A minibinder against an AraC-type domain protein from Lentilactobacillus kisonensis

The target is the AraC-type arabinose-binding/dimerisation domain-containing protein of Lentilactobacillus kisonensis.

Target sequence: MPRLEDHYISISCLPLPTFIQGGYAIFEPGENHPNRNDLQYFLLIFIVKGQLFISEDGENYTINANEMFILLPRHHHYSWKPTETQTEYYWVHFSITGKWVQAKEPVKVGSEIDIPTLHYFTPTVTMYLKKKRSFTNKENLFSLINRILKIVPTKTTLASGKPNNYLLIYYK

Starting binder sequence: MSEEAFIFLLDPPKDISKEQAREIVEERLKEVVGDDDDVEIYIVPLDDDDGDSFYFFLIVVRR

In silico complex, binder last:
């Protein structure tokens, strides 16, 4: 039986998603992830060490080391249980102005054809993210995420609402 | 000089090689990258517990 953690978040990349900010969090045992119900961004998490216990809209998730997890904008999320060990994770906020949907299966979203003001065919790209997913190769992944976090902050701040866009594309 | 970064998470329906994954991303980049742009592409291949491969990319474009 498919659980919500096995669902896909399907996101139109037209317009392209925008990276907002990211960081690294360290929680000591007994600490909780912030309670948020009006965050206007997607929150993507990569667990380095320990685990998080997050509820979204009343559904409880356990997210372990070497798992990634995505939380939805404007949905209520909070810790349903405080951390039991020191927990460390990367987090990324990004925004989407186009269509997106959560469903049991990947779903193509957005326009596929005929951008009226342009050329010919522009392929529609739909990004697909599992709600929760394990990953290998963590050392190289975390090194690359660290590189992303060092590139981004200065340009976004100075651009005054015209950031260089960072895009998550999940081709299927 | 300006610098843009693009982050891609590529999860193909069938396992593909790192080379094939790079080709997919490079084709998508043609819409945003000019001939004179300096492009660096970083690729991290990943597997999940189900044995499915996916790829995390960072692409830096300098104009």
């Amino acid at each position: 039986m498919p659980r919500l953690e096995d669902h896909y978040i399907s996101i139109s990349c037209l317009p392209l998603p925008t990276f907002i900010q990211g960081g690294y969090a360290i929680f000591e045992p007994g600490e909780n992830h912030p309670n948020r119900n009006d965050l206007q961004y997607f929150l993507l998490i990569f667990i380095v060490k320990g685990q998080l216990f997050i509820s979204e809209d009343g559904e409880n998730y356990t997210i372990n080391a070497n798992e990634m997890f995505i939380l939805l904008p404007r949905h209520h999320h909070y810790s349903w249980k405080p951390t039991e060990t020191q927990t460390e994770y990367y987090w990324v906020h990004f925004s989407i102005t186009g269509k997106w949907v959560q469903a049991k299966e990947p779903v193509k979203v957005g326009s596929e054809i005929d951008i009226p003001t342009l050329h010919y065919f522009t392929p529609t790209v739909t990004m697909y993210l599992k709600k929760k997913r394990s990953f290998t190769n963590k050392e190289n992944l975390f090194s690359l995420i660290n590189r992303i976090l060092k590139i981004v902050p200065t340009k976004t701040t100075l651009a005054s609402g015209k950031p260089n866009n960072y895009l998550l594309i999940y081709y299927k | 000089m300006s610098e843009e970064a693009f982050i891609f998470l590529l999860d193909p329906p069938k396992d593909i090689s790192k080379e094939q994954a790079r080709e997919i991303v490079e084709e998508r980049l043609k819409e945003v990258v000019g001939d004179d742009d300096d492009v660096e592409i970083y690729i991290v291949p990943l597997d999940d517990d189900d044995g499915d491969s996916f790829y995390f990319f960072l692409i830096v474009v300098r104009r």

All structures and binding changes described here are computed predictions rather than measurements.

Round 1. With aspartate 11 changed to glutamate and aspartate 49 to tryptophan, the predicted affinity falls sharply. Both sit in binder loops: Asp11 forms a salt bridge with target Arg133 and a hydrogen bond with target Tyr170, while Asp49 hydrogen-bonds to target Ser134. The variant cannot be placed reliably. Larger side chains may upset these short polar links, but the two effects cannot be separated. The starting design remains the running best.

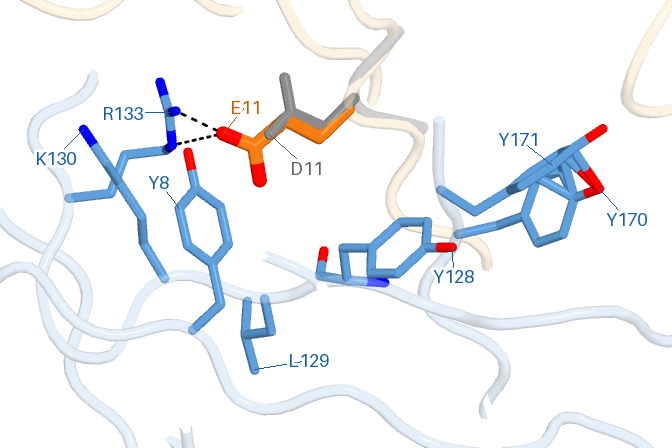
Aspartate 11 to glutamate, with the old side chain gray, the new one orange, and target residues, including Arg133 and Tyr170, blue. In every panel, a dashed line is a polar contact in that particular model; the text follows the consensus of the predictions, so the two can differ.

Round 2. The mutant combining proline 13 to tyrosine and aspartate 48 to threonine is predicted to be strongly affinity-reducing. The binder's loop residue Pro13 rests against target Lys172, and Asp48, on its second strand, pairs with target Arg133. No dependable complex emerges. Threonine cannot keep that salt bridge and losing proline may loosen the loop, so either could be responsible.

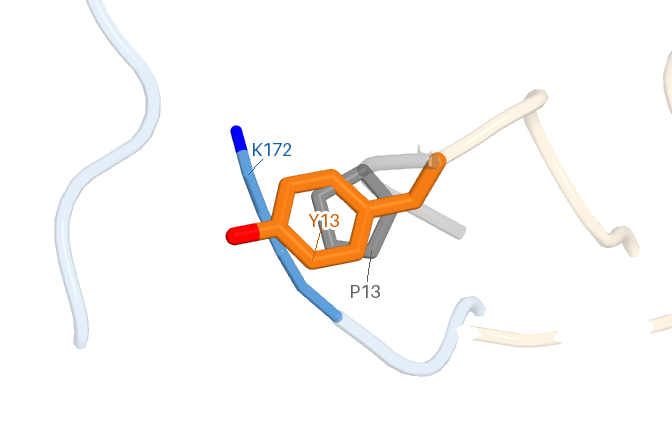
Proline 13 to tyrosine, overlaid on the earlier pose beside target Lys172.

Round 3. The variant with glutamate 3 to lysine and isoleucine 24 to valine probably binds far less strongly. Binder Glu3 only grazes target Ile151 and Asn164, while Ile24, in the binder's helix, lies against target Tyr171. The variant's placement is uncertain, leaving open whether the reversed charge or the smaller side chain matters more.

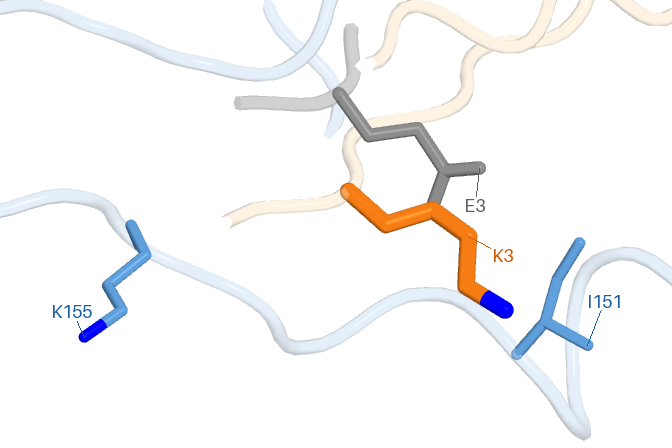
Glutamate 3 to lysine, near target Ile151 and Lys155.

Round 4. Under aspartate 52 to glutamate, the computed affinity hardly moves. Either acid, on the binder's third strand, only brushes target Arg133, which suggests that extra length matters little here. Binder Leu9 gains contact with target Met68 to no evident benefit, and the substitution is not kept.

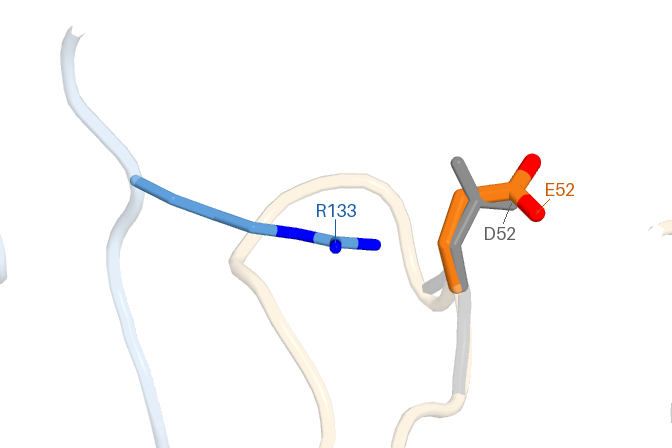
Aspartate 52 to glutamate, beside target Arg133.

Round 5. Phenylalanine 8 to histidine is classed by the prediction as strongly affinity-reducing. Phe8, on the binder's first strand, sits against target Ile169, and with histidine the binder finds no convincing position. Since this substitution comes alone, a reasonable inference is that a smaller, polar ring serves this hydrophobic contact poorly.

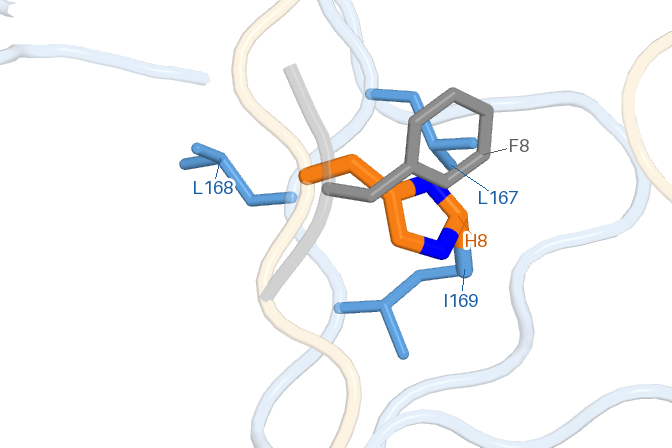
Phenylalanine 8 to histidine, with target Leu167, Leu168 and Ile169.

Round 6. The aspartate 11 to lysine variant is expected to bind much less strongly. The binder loses the carboxylate that pairs with target Arg133, at a position that also touches target Tyr170, and no trustworthy arrangement is found. Putting a positive charge beside arginine plausibly turns attraction into repulsion.

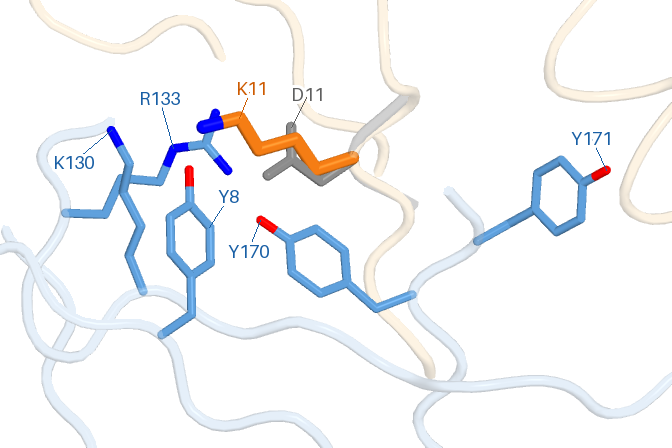
Aspartate 11 to lysine, overlaid on the earlier pose near target Lys130, Arg133 and Tyr170.

Round 7. Under leucine 9 to isoleucine, the predicted affinity moves upward. Binder Leu9 makes backbone hydrogen bonds with target Ile169 and Tyr170, whereas Ile9 lies against target Met127 and Leu129 in a shifted pose. Along the same strand, binder Ala5 and Ile7 gain backbone hydrogen bonds to target Phe19 and Pro17 respectively, and binder Phe6 meets target Leu16. In exchange, binder Ile7 leaves target Ile148 and Leu168, and binder Pro13 leaves target Lys172. Isoleucine branches close to the backbone and suits strands, which may encourage the new pairing. This design becomes the running best.

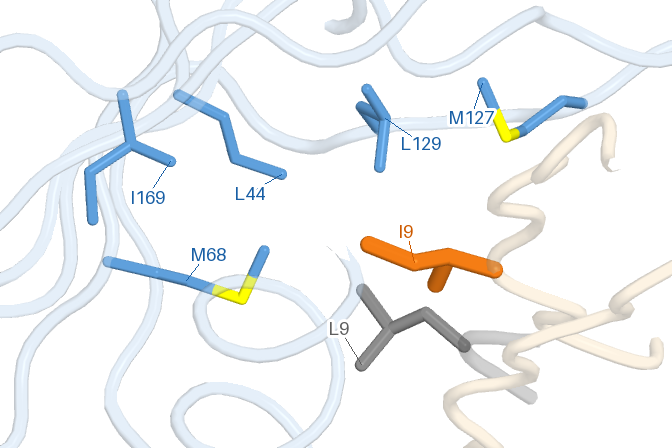
Leucine 9 to isoleucine, among target Met68, Met127, Leu129 and Ile169.

Round 8. Phenylalanine 6 to asparagine, together with glutamate 27 to tyrosine, is modelled as strongly affinity-reducing. Binder Phe6 covers target Leu16 and Thr18, while Glu27 in the binder's helix has no lasting contact. The variant has no well-defined binding position. Losing the hydrophobic ring is the more visible explanation, although an effect on the helix cannot be excluded.

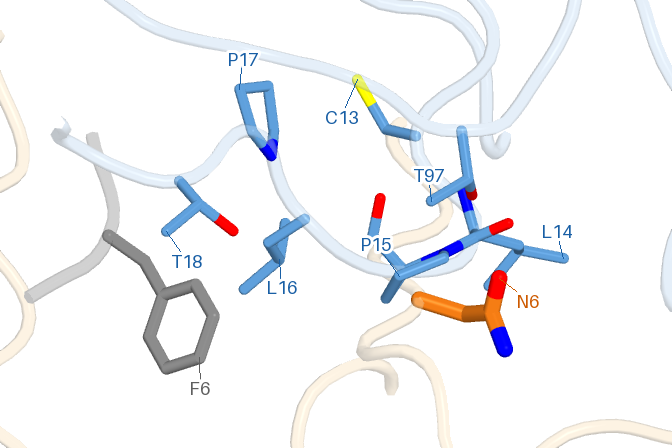
Phenylalanine 6 to asparagine, overlaid on the earlier pose near target Leu16, Pro17 and Thr18.

Round 9. The variant with isoleucine 9 to tyrosine and phenylalanine 56 to leucine is predicted to bind far less strongly. Binder Tyr9 gives up target Met127 and Leu129 and merely skims Tyr128, Tyr171 and Lys172. On the binder's third strand, Leu56 keeps target Phe46 and Leu141 but loses Leu144 and Ile148. The binder shifts, breaking its backbone bonds to target Pro17 and Phe19. Tyrosine may be too bulky at one site, leucine too small at the other, or both.

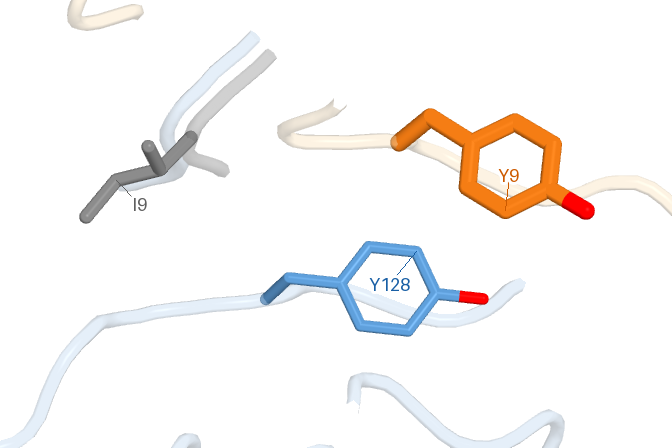
Isoleucine 9 to tyrosine near target Tyr128, with the old binder overlaid on the new pose.

Round 10. With aspartate 49 to methionine and isoleucine 59 to leucine, the modelled affinity drops steeply. Binder Asp49 hydrogen-bonds to target Ser134, and binder Ile59 scarcely reaches target Leu16. The new complex is too uncertain to read. Methionine lacks aspartate's polar end, a possible cost, but neither substitution is tested alone.

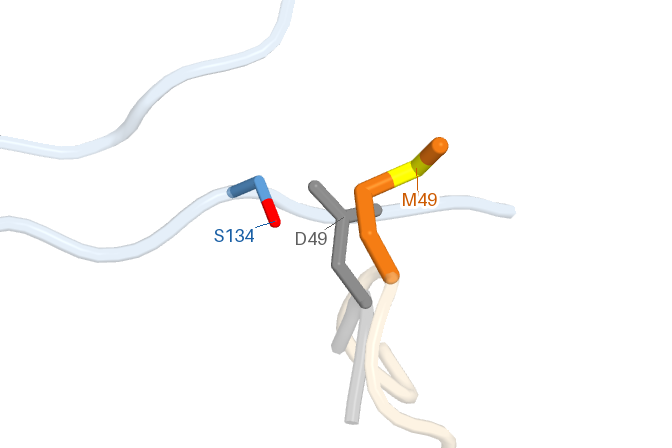
Aspartate 49 to methionine, beside target Ser134.

Round 11. For alanine 5 to leucine with phenylalanine 8 to isoleucine, the computed classification is strongly affinity-reducing. Binder residue 5 trades its backbone bond with target Phe19 for one with Tyr166 and now leans on target Ile151. Binder residue 8 leaves target Cys13, Leu16 and Met127 for a glancing contact with Leu168. The first strand thus moves back toward the target segment it occupies in the starting design, apparently a poorer arrangement. Either substitution could drive the move.

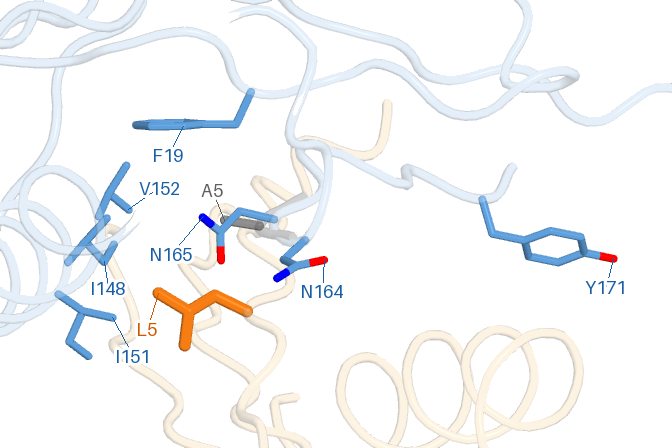
Alanine 5 to leucine, among target Phe19, Ile151, Val152 and Tyr171.

Round 12. The leucine 58 to lysine variant is expected to bind much more weakly. Leu58, on the binder's third strand, nestles against Leu144 and Ile148 of a target helix. With lysine, no reliable binding mode appears, presumably because burying a charge against these hydrophobic side chains is costly.

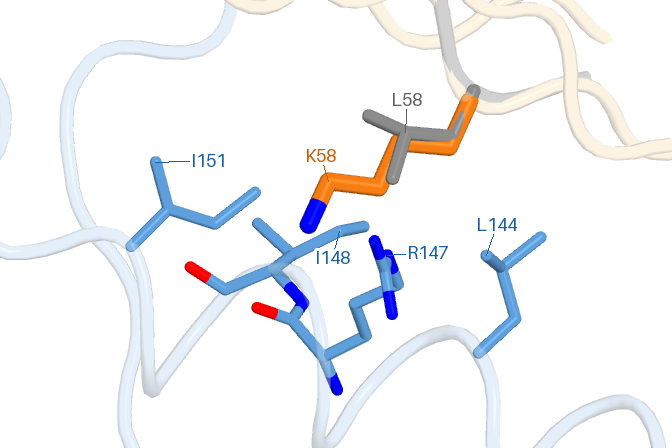
Leucine 58 to lysine, overlaid on the earlier pose near target Leu144, Arg147 and Ile148.

Round 13. Under isoleucine 24 to valine and glutamate 40 to leucine, the predicted affinity moves far downward. In the running best, binder Ile24 just grazes target Pro123 and Glu40, on the binder's second strand, has no stable partner. Those contacts do not explain why the variant cannot be placed with confidence. Valine 24 also appears in round 3, but never alone.

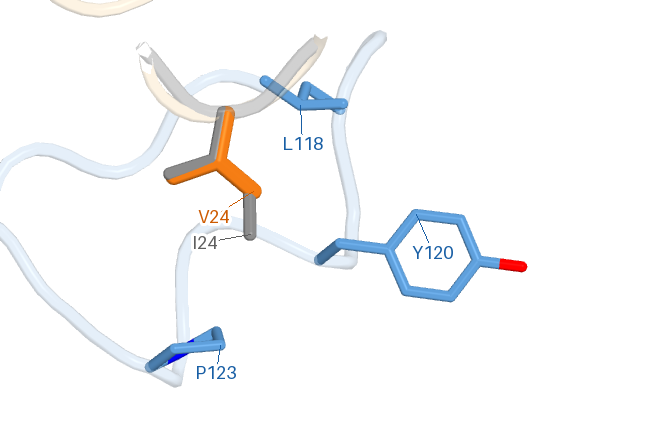
Isoleucine 24 to valine, overlaid on the earlier pose near target Leu118, Tyr120 and Pro123.

Round 14. Aspartate 49 to asparagine is predicted to be roughly affinity-neutral. Binder Asn49 keeps the same hydrogen bonds and packing with target Ser134, suggesting that this loop position depends more on a compact polar group than on negative charge. The running best retains aspartate.

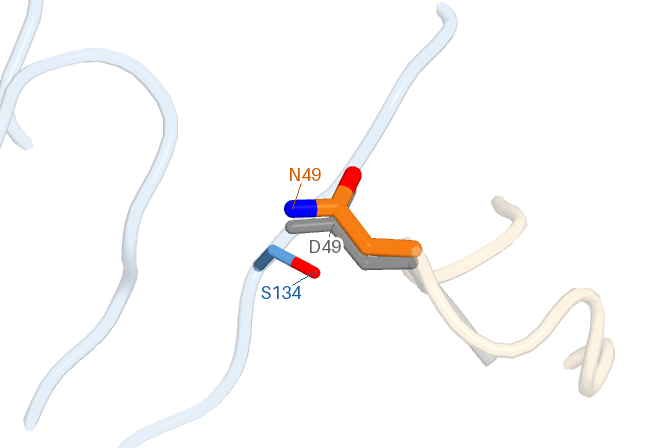
Aspartate 49 to asparagine, beside target Ser134.

Round 15. The variant with alanine 5 to valine and aspartate 47 to lysine is expected to bind more strongly. Binder Val5 preserves the backbone bond to target Phe19 and adds packing against target Phe19 and Tyr171. Lys47, on the binder's second strand, holds target Thr136 through its backbone just as aspartate does. The added hydrophobic contact is a plausible source of the gain, though the charge reversal may contribute. Both substitutions join Ile9 in the running best.

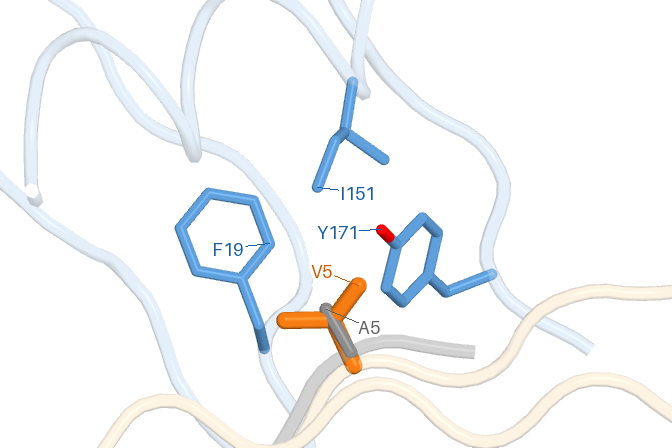
Alanine 5 to valine, with target Phe19, Ile151 and Tyr171.

Round 16. Under phenylalanine 6 to tyrosine, the computed affinity stays about level. Either binder ring rests on target Leu16, and the hydroxyl finds no new partner, so the shared aromatic surface seems to be what counts. Phenylalanine stays.

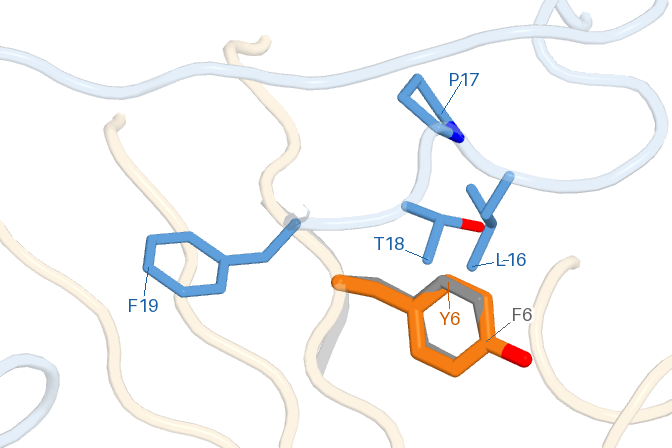
Phenylalanine 6 to tyrosine, along target Leu16 through Phe19.

Round 17. Phenylalanine 54 to valine is modelled as strongly affinity-reducing. From the binder's third strand, Phe54 reaches target Met68, Arg133 and Phe135, whereas the valine variant has no settled placement. Valine is also hydrophobic and suits a strand, so the likely loss is the ring's reach and area.

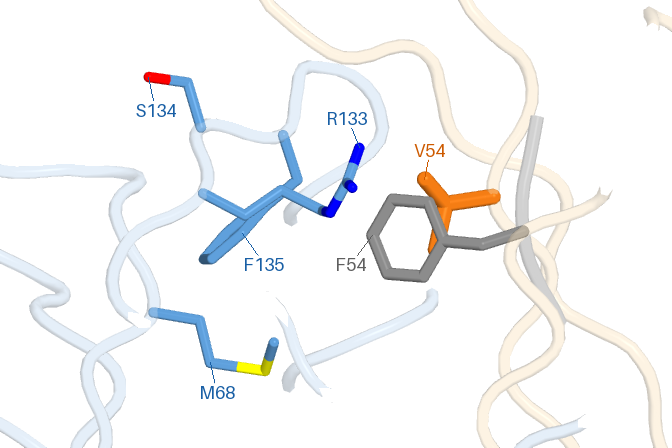
Phenylalanine 54 to valine, with target Met68, Arg133 and Phe135.

Round 18. The variant with proline 13 to arginine and leucine 58 to phenylalanine is predicted to bind more strongly. Binder Pro13 has no persistent contact in this pose, and Arg13 only brushes target Pro106. Binder Phe58 keeps leucine's contacts with target Leu144 and Ile148 and extends to target Phe19 and Ile145. Better filling of this hydrophobic patch is the natural reading, although the paired substitutions leave it unproven. Both are carried forward.

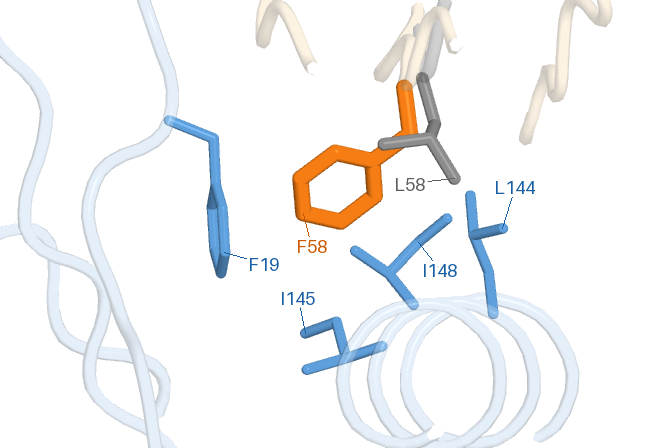
Leucine 58 to phenylalanine, among target Phe19, Leu144, Ile145 and Ile148.

The best design overall comes from round 18 and differs from the start by Val5, Ile9, Arg13, Lys47 and Phe58. It is predicted to bind far better than the starting design, with a confidently modelled interface.

Final binder sequence: MSEEVFIFILDPRKDISKEQAREIVEERLKEVVGDDDDVEIYIVPLKDDDGDSFYFFFIVVRR

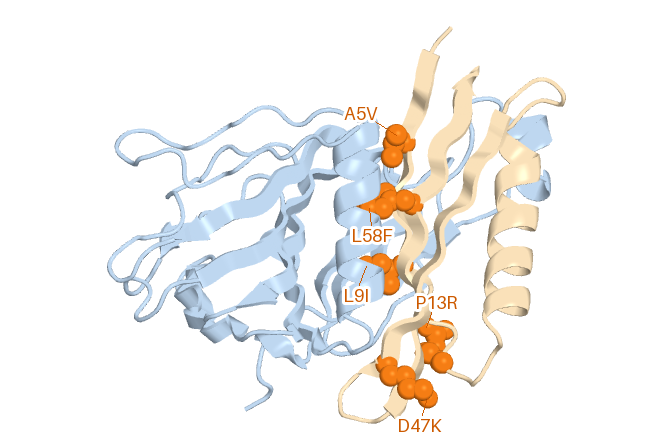
The final complex, with the target pale blue, the binder pale orange, and side chains that differ from the start as orange spheres.

The predictions favor a binder whose first strand pairs, through the backbones of residues 5 and 7, with target Phe19 and Pro17. That strand does best with hydrophobic side chains: valine at 5, isoleucine at 7 against target Phe94, and isoleucine at 9 against target Leu129. Position 6 takes phenylalanine or tyrosine over target Leu16, and phenylalanine at 8 spans target Leu16 and Met127.

They also favor broad hydrophobic cover of the target helix bearing Leu141, Leu144, Ile145 and Ile148, supplied by binder Tyr42, Val44, Leu46, Phe56 and Phe58, with binder Phe54 reaching target Met68. Alongside lies a polar edge, where binder Asp11 and Asp48 pair with target Arg133, aspartate or asparagine at 49 bonds to target Ser134, and the binder backbone at 45 and 47 holds target Asn137 and Thr136.

The clearest things to avoid, each predicted to be costly alone, are lysine at binder position 11 or 58, histidine at 8 and valine at 54. Leucine at 5, asparagine at 6, tyrosine at 9, valine at 24, large hydrophobic residues at 49 and leucine at 56 also deserve caution, although each appears only alongside a second substitution.